# Fitting an antibody to the loops and strands of the HslVU peptidase

This site on the peptidase subunit of the ATP-dependent protease HslVU (ClpYQ) poses a mixed chemical problem. Acidic and basic side chains lie among exposed backbone groups and small nonpolar patches. A binder has to cover that surface while replacing the hydrogen bonds it would otherwise make with water.

The target sequence: MTVIAWDGRTLAADKRSINSGLARTVTKIYRVGDSVVAIAGNLDQGLLMVEWVRNGCNPETFPGSQRDKDDWATVVVADANGVRSYERTPYPIAVEDKFWAAGSGRDFALAAMHLGKSAIEAVQVACVFQSDCGNGCDSYEI

The starting antibody Fv: VH: QVQLVQSGAEVKKPGASVKVSCKAFGYTFTYHAIHWVRQAPGQGLEWVGWIRPKKGRTRYAQKFQGRVTMTRDTSISTAYMELSRLRSDDTAVYYCARQDHSGQNTLDSWGQGTMVTVSS VL: DIQMTQSPSSVSASVGDRVTIACQASQYIDDFVNWYQQRPGKAPQLLIYAAGNLASGVPSRFSGSGSGTDFTLTINSLQPEDFATYYCQQKYELPRTFGGGTKLEIK

The predicted pose of the binder on its target:
Amino acid sequence: MTVIAWDGRTLAADKRSINSGLARTVTKIYRVGDSVVAIAGNLDQGLLMVEWVRNGCNPETFPGSQRDKDDWATVVVADANGVRSYERTPYPIAVEDKFWAAGSGRDFALAAMHLGKSAIEAVQVACVFQSDCGNGCDSYEI
Amino acid sequence: QVQLVQSGAEVKKPGASVKVSCKAFGYTFTYHAIHWVRQAPGQGLEWVGWIRPKKGRTRYAQKFQGRVTMTRDTSISTAYMELSRLRSDDTAVYYCARQDHSGQNTLDSWGQGTMVTVSS
Amino acid sequence: DIQMTQSPSSVSASVGDRVTIACQASQYIDDFVNWYQQRPGKAPQLLIYAAGNLASGVPSRFSGSGSGTDFTLTINSLQPEDFATYYCQQKYELPRTFGGGTKLEIK
């Protein structure tokens, strides 16, 4: 699973992927120009959605996913226009909260940011306690 | 129809400050970042920074950090750029420009520009 | 900061000519380049985004190409309204940086 954290300035994500008990270090956060895109959930689907974002978020080209299987992803886009998330549809949910988090580690990350920690520190806290988060932290400032 | 209308030309002495306004028409002001770009006479374009009107977050080019302040008033759909401690090499046309919302990160609409002249 | 180097700094051409303008980034920037046209005394206008895509309302005689570090803008069959200054801009990271400009003048 994953932790993504947003503290109003920085978007951060952990780097652990677990497949059939095998843990790997992977990239879950990408620069797409001066936008930043993070993936929680199915990485293969998330990478299709990252390419979709690169191509301008056209609703007619949205890469569909199967229902409630592990083949869907949450993709978070952050840029000068703000932060938004995409899941199963091409229509985003705007992130209006001061601090925001996603993935299995989100409760730890939210608690850390509530107490004044940065997004990077929030991801690190989640990686200590959430067994399926870890392997480092990547981040980008918006 | 999207339009950005800027305040008029200004003449300032070294050490003074200037505040340029940029009023937006024809779109939802809070949905798009406003960038500021300047152009010295006979020179190219230089990015100054951006402001996100909804929450007021700003990013400035390092060379302007500490001298520039970008603000906005969402009730009148207006962005502002204030530059302090003016020097003669701040003489330029200052443009505001809107960032698109398509994810392509273009500057898709520009104001007419505001000439700021700094002379002794 | 990423430097954008444009060449030539100016070019003299006639109506109907084909002109190519080059832009080189100081590092890899994928296709994150915009091109702007600035007519004398006017604000810049978006021409091309993501290296090769025409902005809305831009005539098909304009084209862009490139990826990585080397980018070009081509104008086929120049028209009188195309005599302007052209700027590339990287959108790969902040601060956004522009090329030095290429002034296209009528011969």

The structures and binding effects described here may be plausible, but all are computed rather than measured. Numbering runs sequentially along each chain, and antibody residues are labelled heavy or light. Each variant is built on and compared with the baseline, the best design so far.

## 1. Heavy R52->T

Heavy R52, in CDR-H2, rests against the target loop formed by A80, N81 and G82. Threonine is predicted to weaken binding greatly, so arginine stays. The variant cannot be placed reliably on the target, but a short, branched side chain probably lacks the reach to cover this loop.

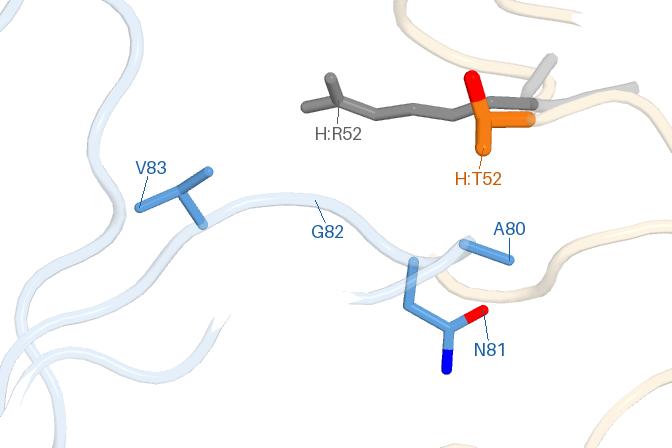
Heavy R52->T laid onto the baseline pose, with the old side chain gray, the new one orange and target A80, N81, G82 and V83 blue. Dashes in these pictures mark polar contacts in a single prediction; only those that persist from model to model count as bonds in the text.

## 2. Light K91->Y

Light K91, in CDR-L3, makes a backbone-to-backbone hydrogen bond with target D34. The mutation is predicted to boost binding substantially and enters the baseline.

Tyrosine keeps that bond, while heavy Q99 gains contact with target N81. These contacts hardly explain so large an effect. Perhaps a ring supports the antibody's loops better than a flexible, charged lysine does.

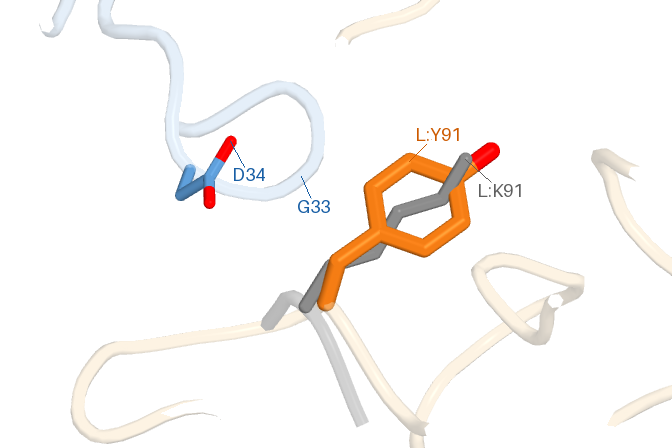
Light K91->Y beside target G33 and D34.

## 3. Heavy W50->M

The indole of heavy W50, in CDR-H2, lies against target A80 and I142. Replacing it with methionine is predicted to diminish binding sharply, and the baseline stands. No dependable arrangement of the complex emerges. Methionine is also nonpolar, which suggests that tryptophan's size and flat shape matter.

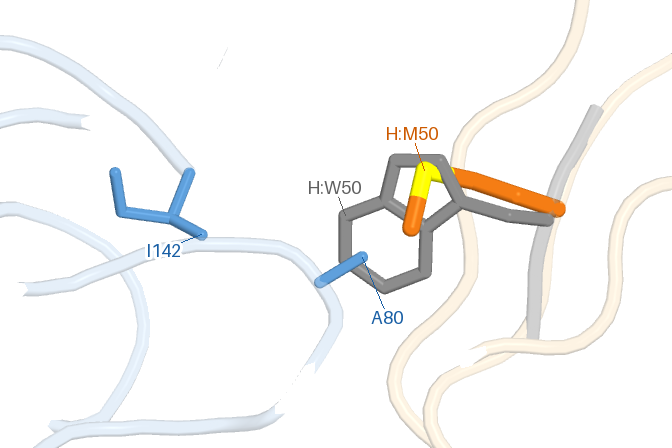
Heavy W50->M overlaid on the baseline pose, with target A80 and I142.

## 4. Light Y92->D

Light Y92, in CDR-L3, uses its backbone to hydrogen-bond with target R31. Aspartate is predicted to strengthen binding and is carried forward.

The backbone bond survives, and the new carboxylate adds a salt bridge to the same arginine, the likely source of the gain. Elsewhere, light Y91 settles against target G33, and heavy Q99 leaves target N81.

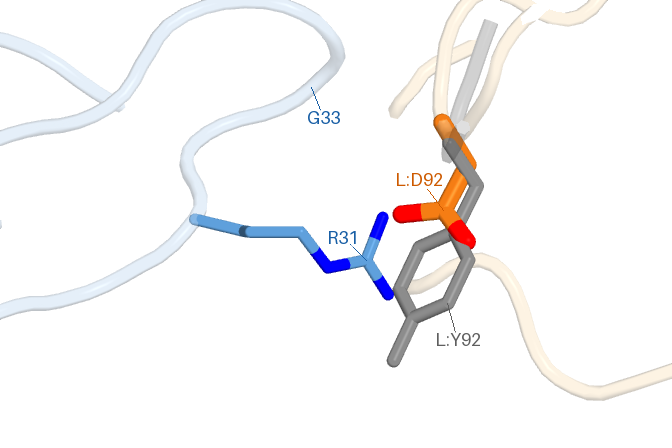
Light Y92->D with target R31 and G33.

## 5. Light D31->N

Light D31, in CDR-L1, forms a salt bridge with target R54 in the starting design, but now only grazes R54 and N55. Its neutral counterpart, asparagine, is predicted to boost binding, giving a new baseline.

The amide hydrogen-bonds to target N55 and may suit this spot better than a poorly paired charge. Shifts elsewhere could also contribute. Heavy R52 meets target W6 and bonds to the target backbone at G8 and A80 instead of N81. Meanwhile, heavy Q104 loses contact with target G56, and heavy N105 loses its bond to target D34.

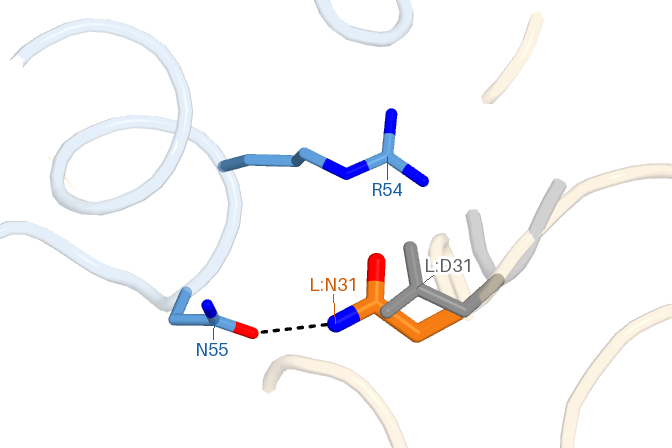
Light D31->N near target R54 and N55.

## 6. Heavy W50->V

Heavy W50 still spans target A80 and I142. Valine here is predicted to weaken binding, so tryptophan remains.

Valine only brushes target A80. Heavy R52 loses its contacts with target W6 and G8, and heavy H101 parts from target N81, although heavy Q104 regains target G56. Taken with the methionine result, this suggests that the broad ring fills space that smaller nonpolar groups cannot, and may steady its neighbours too.

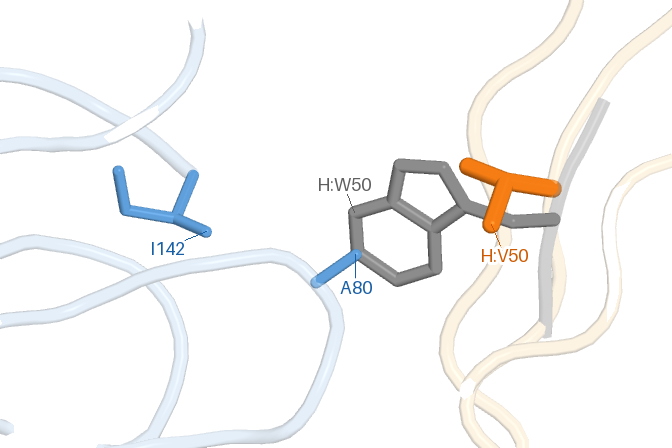
Heavy W50->V with target A80 and I142.

## 7. Light R96->N

Light R96, in CDR-L3, forms a salt bridge with target D34. Predicted binding is essentially unchanged with asparagine, and the baseline keeps arginine.

A hydrogen bond to D34 replaces the bridge, while light L94 loses touch with that residue. Heavy Q104 and light N53 gain bonds to the target backbone at G56 and N55, respectively. These exchanges may roughly cancel.

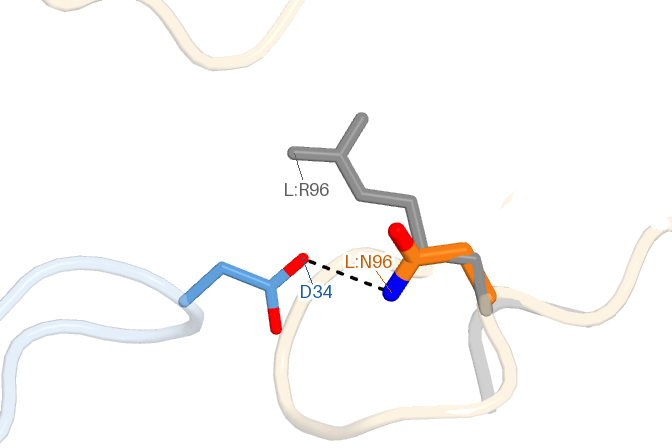
Light R96->N beside target D34.

## 8. Light D30->W

Light D30, in CDR-L1, pairs its charge with target R54. Tryptophan is predicted to leave binding about the same and is not adopted. Its ring lies against the arginine, so either packing substitutes for the salt bridge or the bridge contributes little.

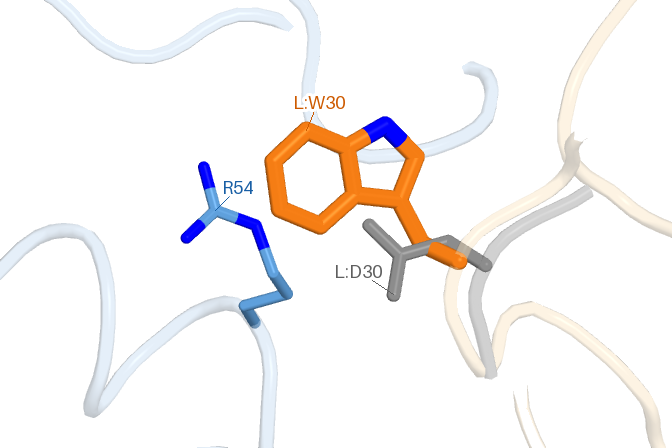
Light D30->W next to target R54.

## 9. Light D30->N

Asparagine keeps the shape of light D30 but removes the charge that pairs with target R54. Binding is predicted to hold steady, and aspartate stays. The amide makes only glancing contact with R54, which suggests that the salt bridge is dispensable, perhaps because water screens it.

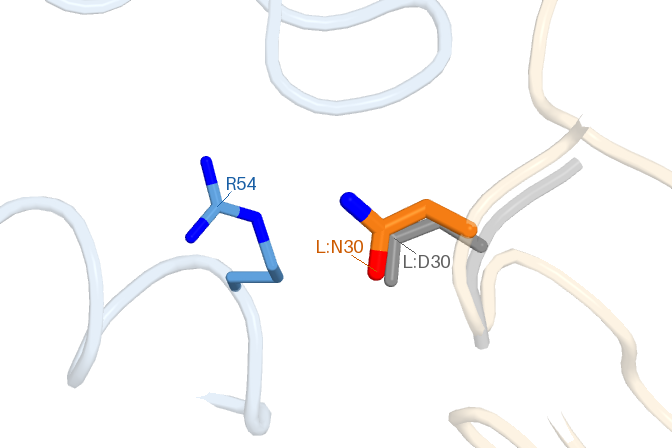
Light D30->N next to target R54.

## 10. Light E93->Y

Light E93, in CDR-L3, scarcely reaches target R31. The mutation is predicted neither to strengthen nor to weaken binding appreciably, so it is set aside.

Tyrosine leans on R31 and hydrogen-bonds to it, and light A50 meets target N55. With light D92 already engaging that arginine, another partner may have little to add.

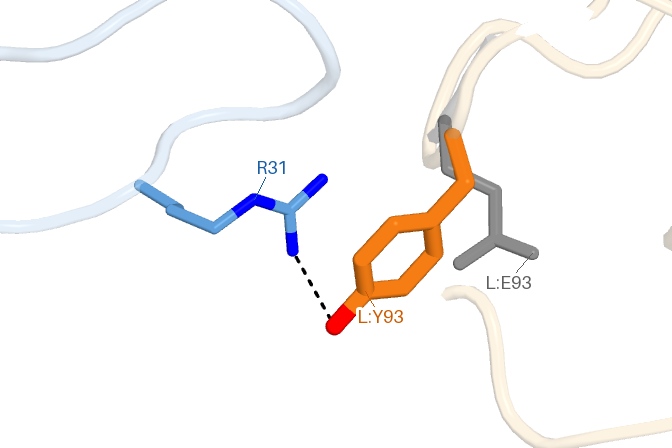
Light E93->Y with target R31.

## 11. Heavy R57->W + R59->V + D100->T

In CDR-H2, heavy R57 forms a salt bridge with target E141, bonds to the backbone of target I142 and sits against the like-charged target R9. Heavy R59 also touches I142. In CDR-H3, the backbone of heavy D100 bonds to target N81. Together, the mutations are predicted to diminish binding severely, and none is kept.

Tryptophan contacts only target G8, valine finds no lasting partner, and threonine preserves the backbone bond. Heavy R52 loses target W6 and its bonds to G8 and A80, now simply resting against A80. Heavy Q99 and N105 regain target N81 and D34, respectively. Lost contacts around target E141 and I142 are a plausible cause, but no single mutation can be blamed.

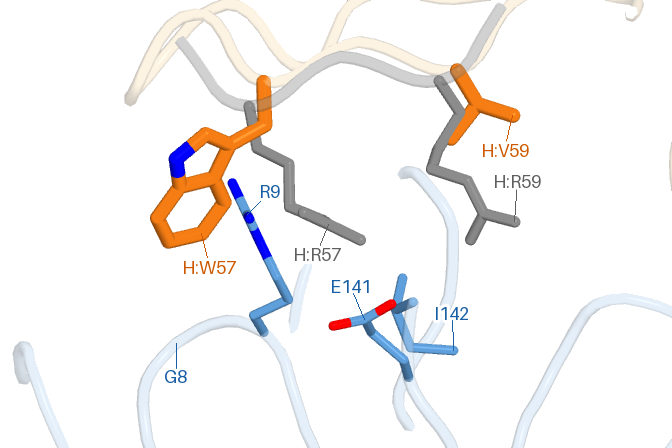
Heavy R57->W + R59->V with target G8, R9, E141 and I142.

## 12. Heavy Y31->R

Heavy Y31, in CDR-H1, skims target N81 and E96. Arginine makes no clear difference to predicted binding, so tyrosine is retained. A salt bridge to E96 does form, but the cost of ordering and partly dehydrating a long, charged side chain may offset it.

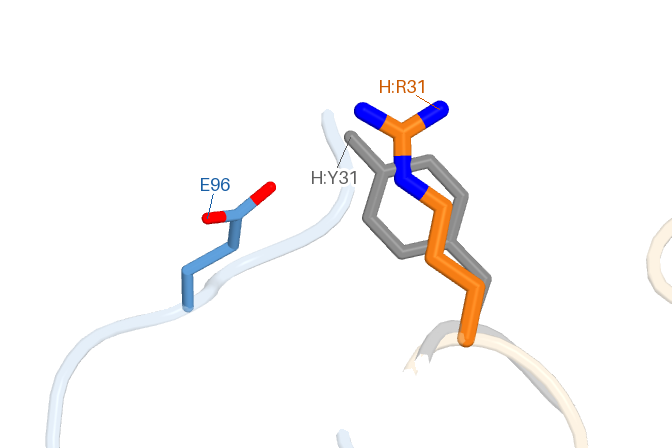
Heavy Y31->R near target E96.

## 13. Heavy R59->K

Heavy R59 lies alongside target I142. With lysine, binding is predicted to stay level, and the baseline is unchanged. The contact with I142 persists, suggesting that either long side chain can supply it. Light A50 picks up target N55, while heavy R52 loses target W6.

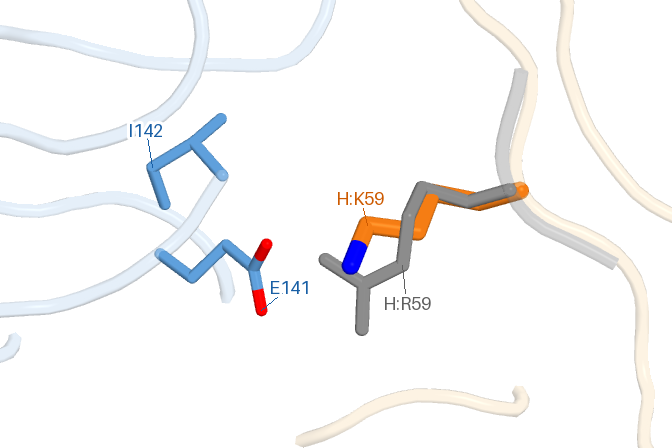
Heavy R59->K beside target E141 and I142.

## 14. Heavy K55->N + H101->F + S102->Y

Heavy K55, in CDR-H2, contacts target K98. In CDR-H3, heavy H101 touches target N81, and heavy S102 grazes target G56 and C57. The combination is predicted to strengthen binding, and all three mutations are kept.

Asparagine bonds to the backbone of target G8. Phenylalanine nestles against target R84, P92 and A94, and tyrosine also meets P92. Their backbones hydrogen-bond to target R84 and Y86, respectively. Heavy Y31 gains target A94 and E96, and heavy R52 bonds to the backbone of target I142. In exchange, heavy K54 loses its salt bridge to target E96, heavy R59 its contact with target I142, and light N31 its bond to target N55.

Aromatic cover over the nonpolar patch at target P92 may explain the gain, though the mutations are not tested separately.

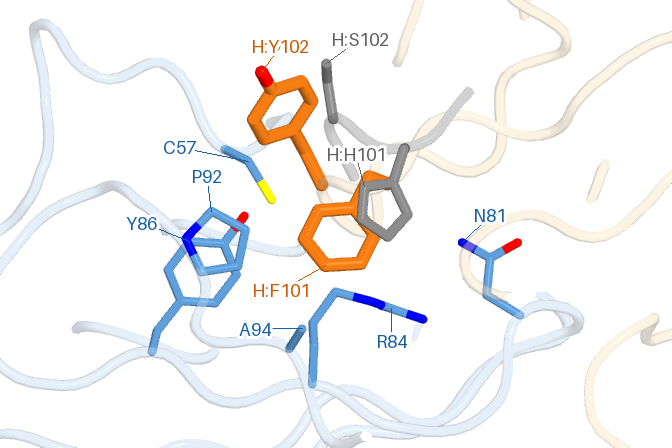
Heavy H101->F + S102->Y with target C57, N81, R84, Y86, P92 and A94.

## The resulting design

Variant 14 is the best overall, carrying light D31->N + K91->Y + Y92->D and heavy K55->N + H101->F + S102->Y. Relative to the start, this set is predicted to strengthen binding greatly.

Its sequence: VH: QVQLVQSGAEVKKPGASVKVSCKAFGYTFTYHAIHWVRQAPGQGLEWVGWIRPKNGRTRYAQKFQGRVTMTRDTSISTAYMELSRLRSDDTAVYYCARQDFYGQNTLDSWGQGTMVTVSS VL: DIQMTQSPSSVSASVGDRVTIACQASQYIDNFVNWYQQRPGKAPQLLIYAAGNLASGVPSRFSGSGSGTDFTLTINSLQPEDFATYYCQQYDELPRTFGGGTKLEIK

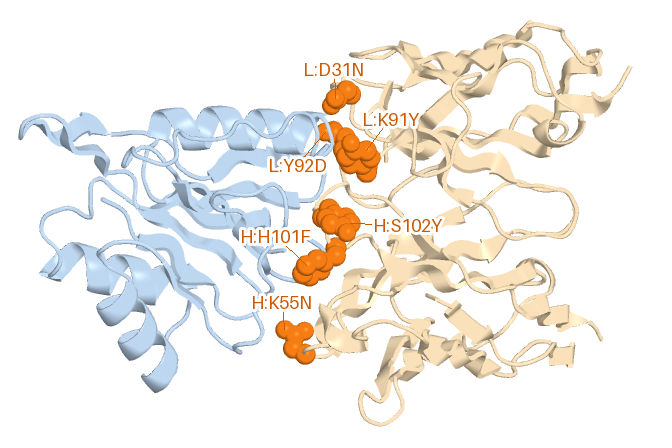
The final complex, with the target pale blue, the antibody pale orange and side chains that differ from the start as orange spheres.

## What this target wants

Around target A80, N81 and I142, the predictions favor a broad aromatic ring at heavy 50 and a long hydrogen-bond donor, arginine, at heavy 52. They also favor aromatics at heavy 101 and 102, over target P92, together with asparagine at heavy 55, though only as a set.

Along target R31 to D34, the predictions favor tyrosine at light 91 and an acid at light 92. Near target R54 and N55, they prefer a neutral amide at light 31. Light 30, 93 and 96 and heavy 31 and 59 tolerate the single mutations tried, so an extra salt bridge or ring does not automatically improve predicted binding.

The changes to avoid, by these predictions, are shrinking heavy W50 or R52 and making the combined replacement of heavy R57, R59 and D100.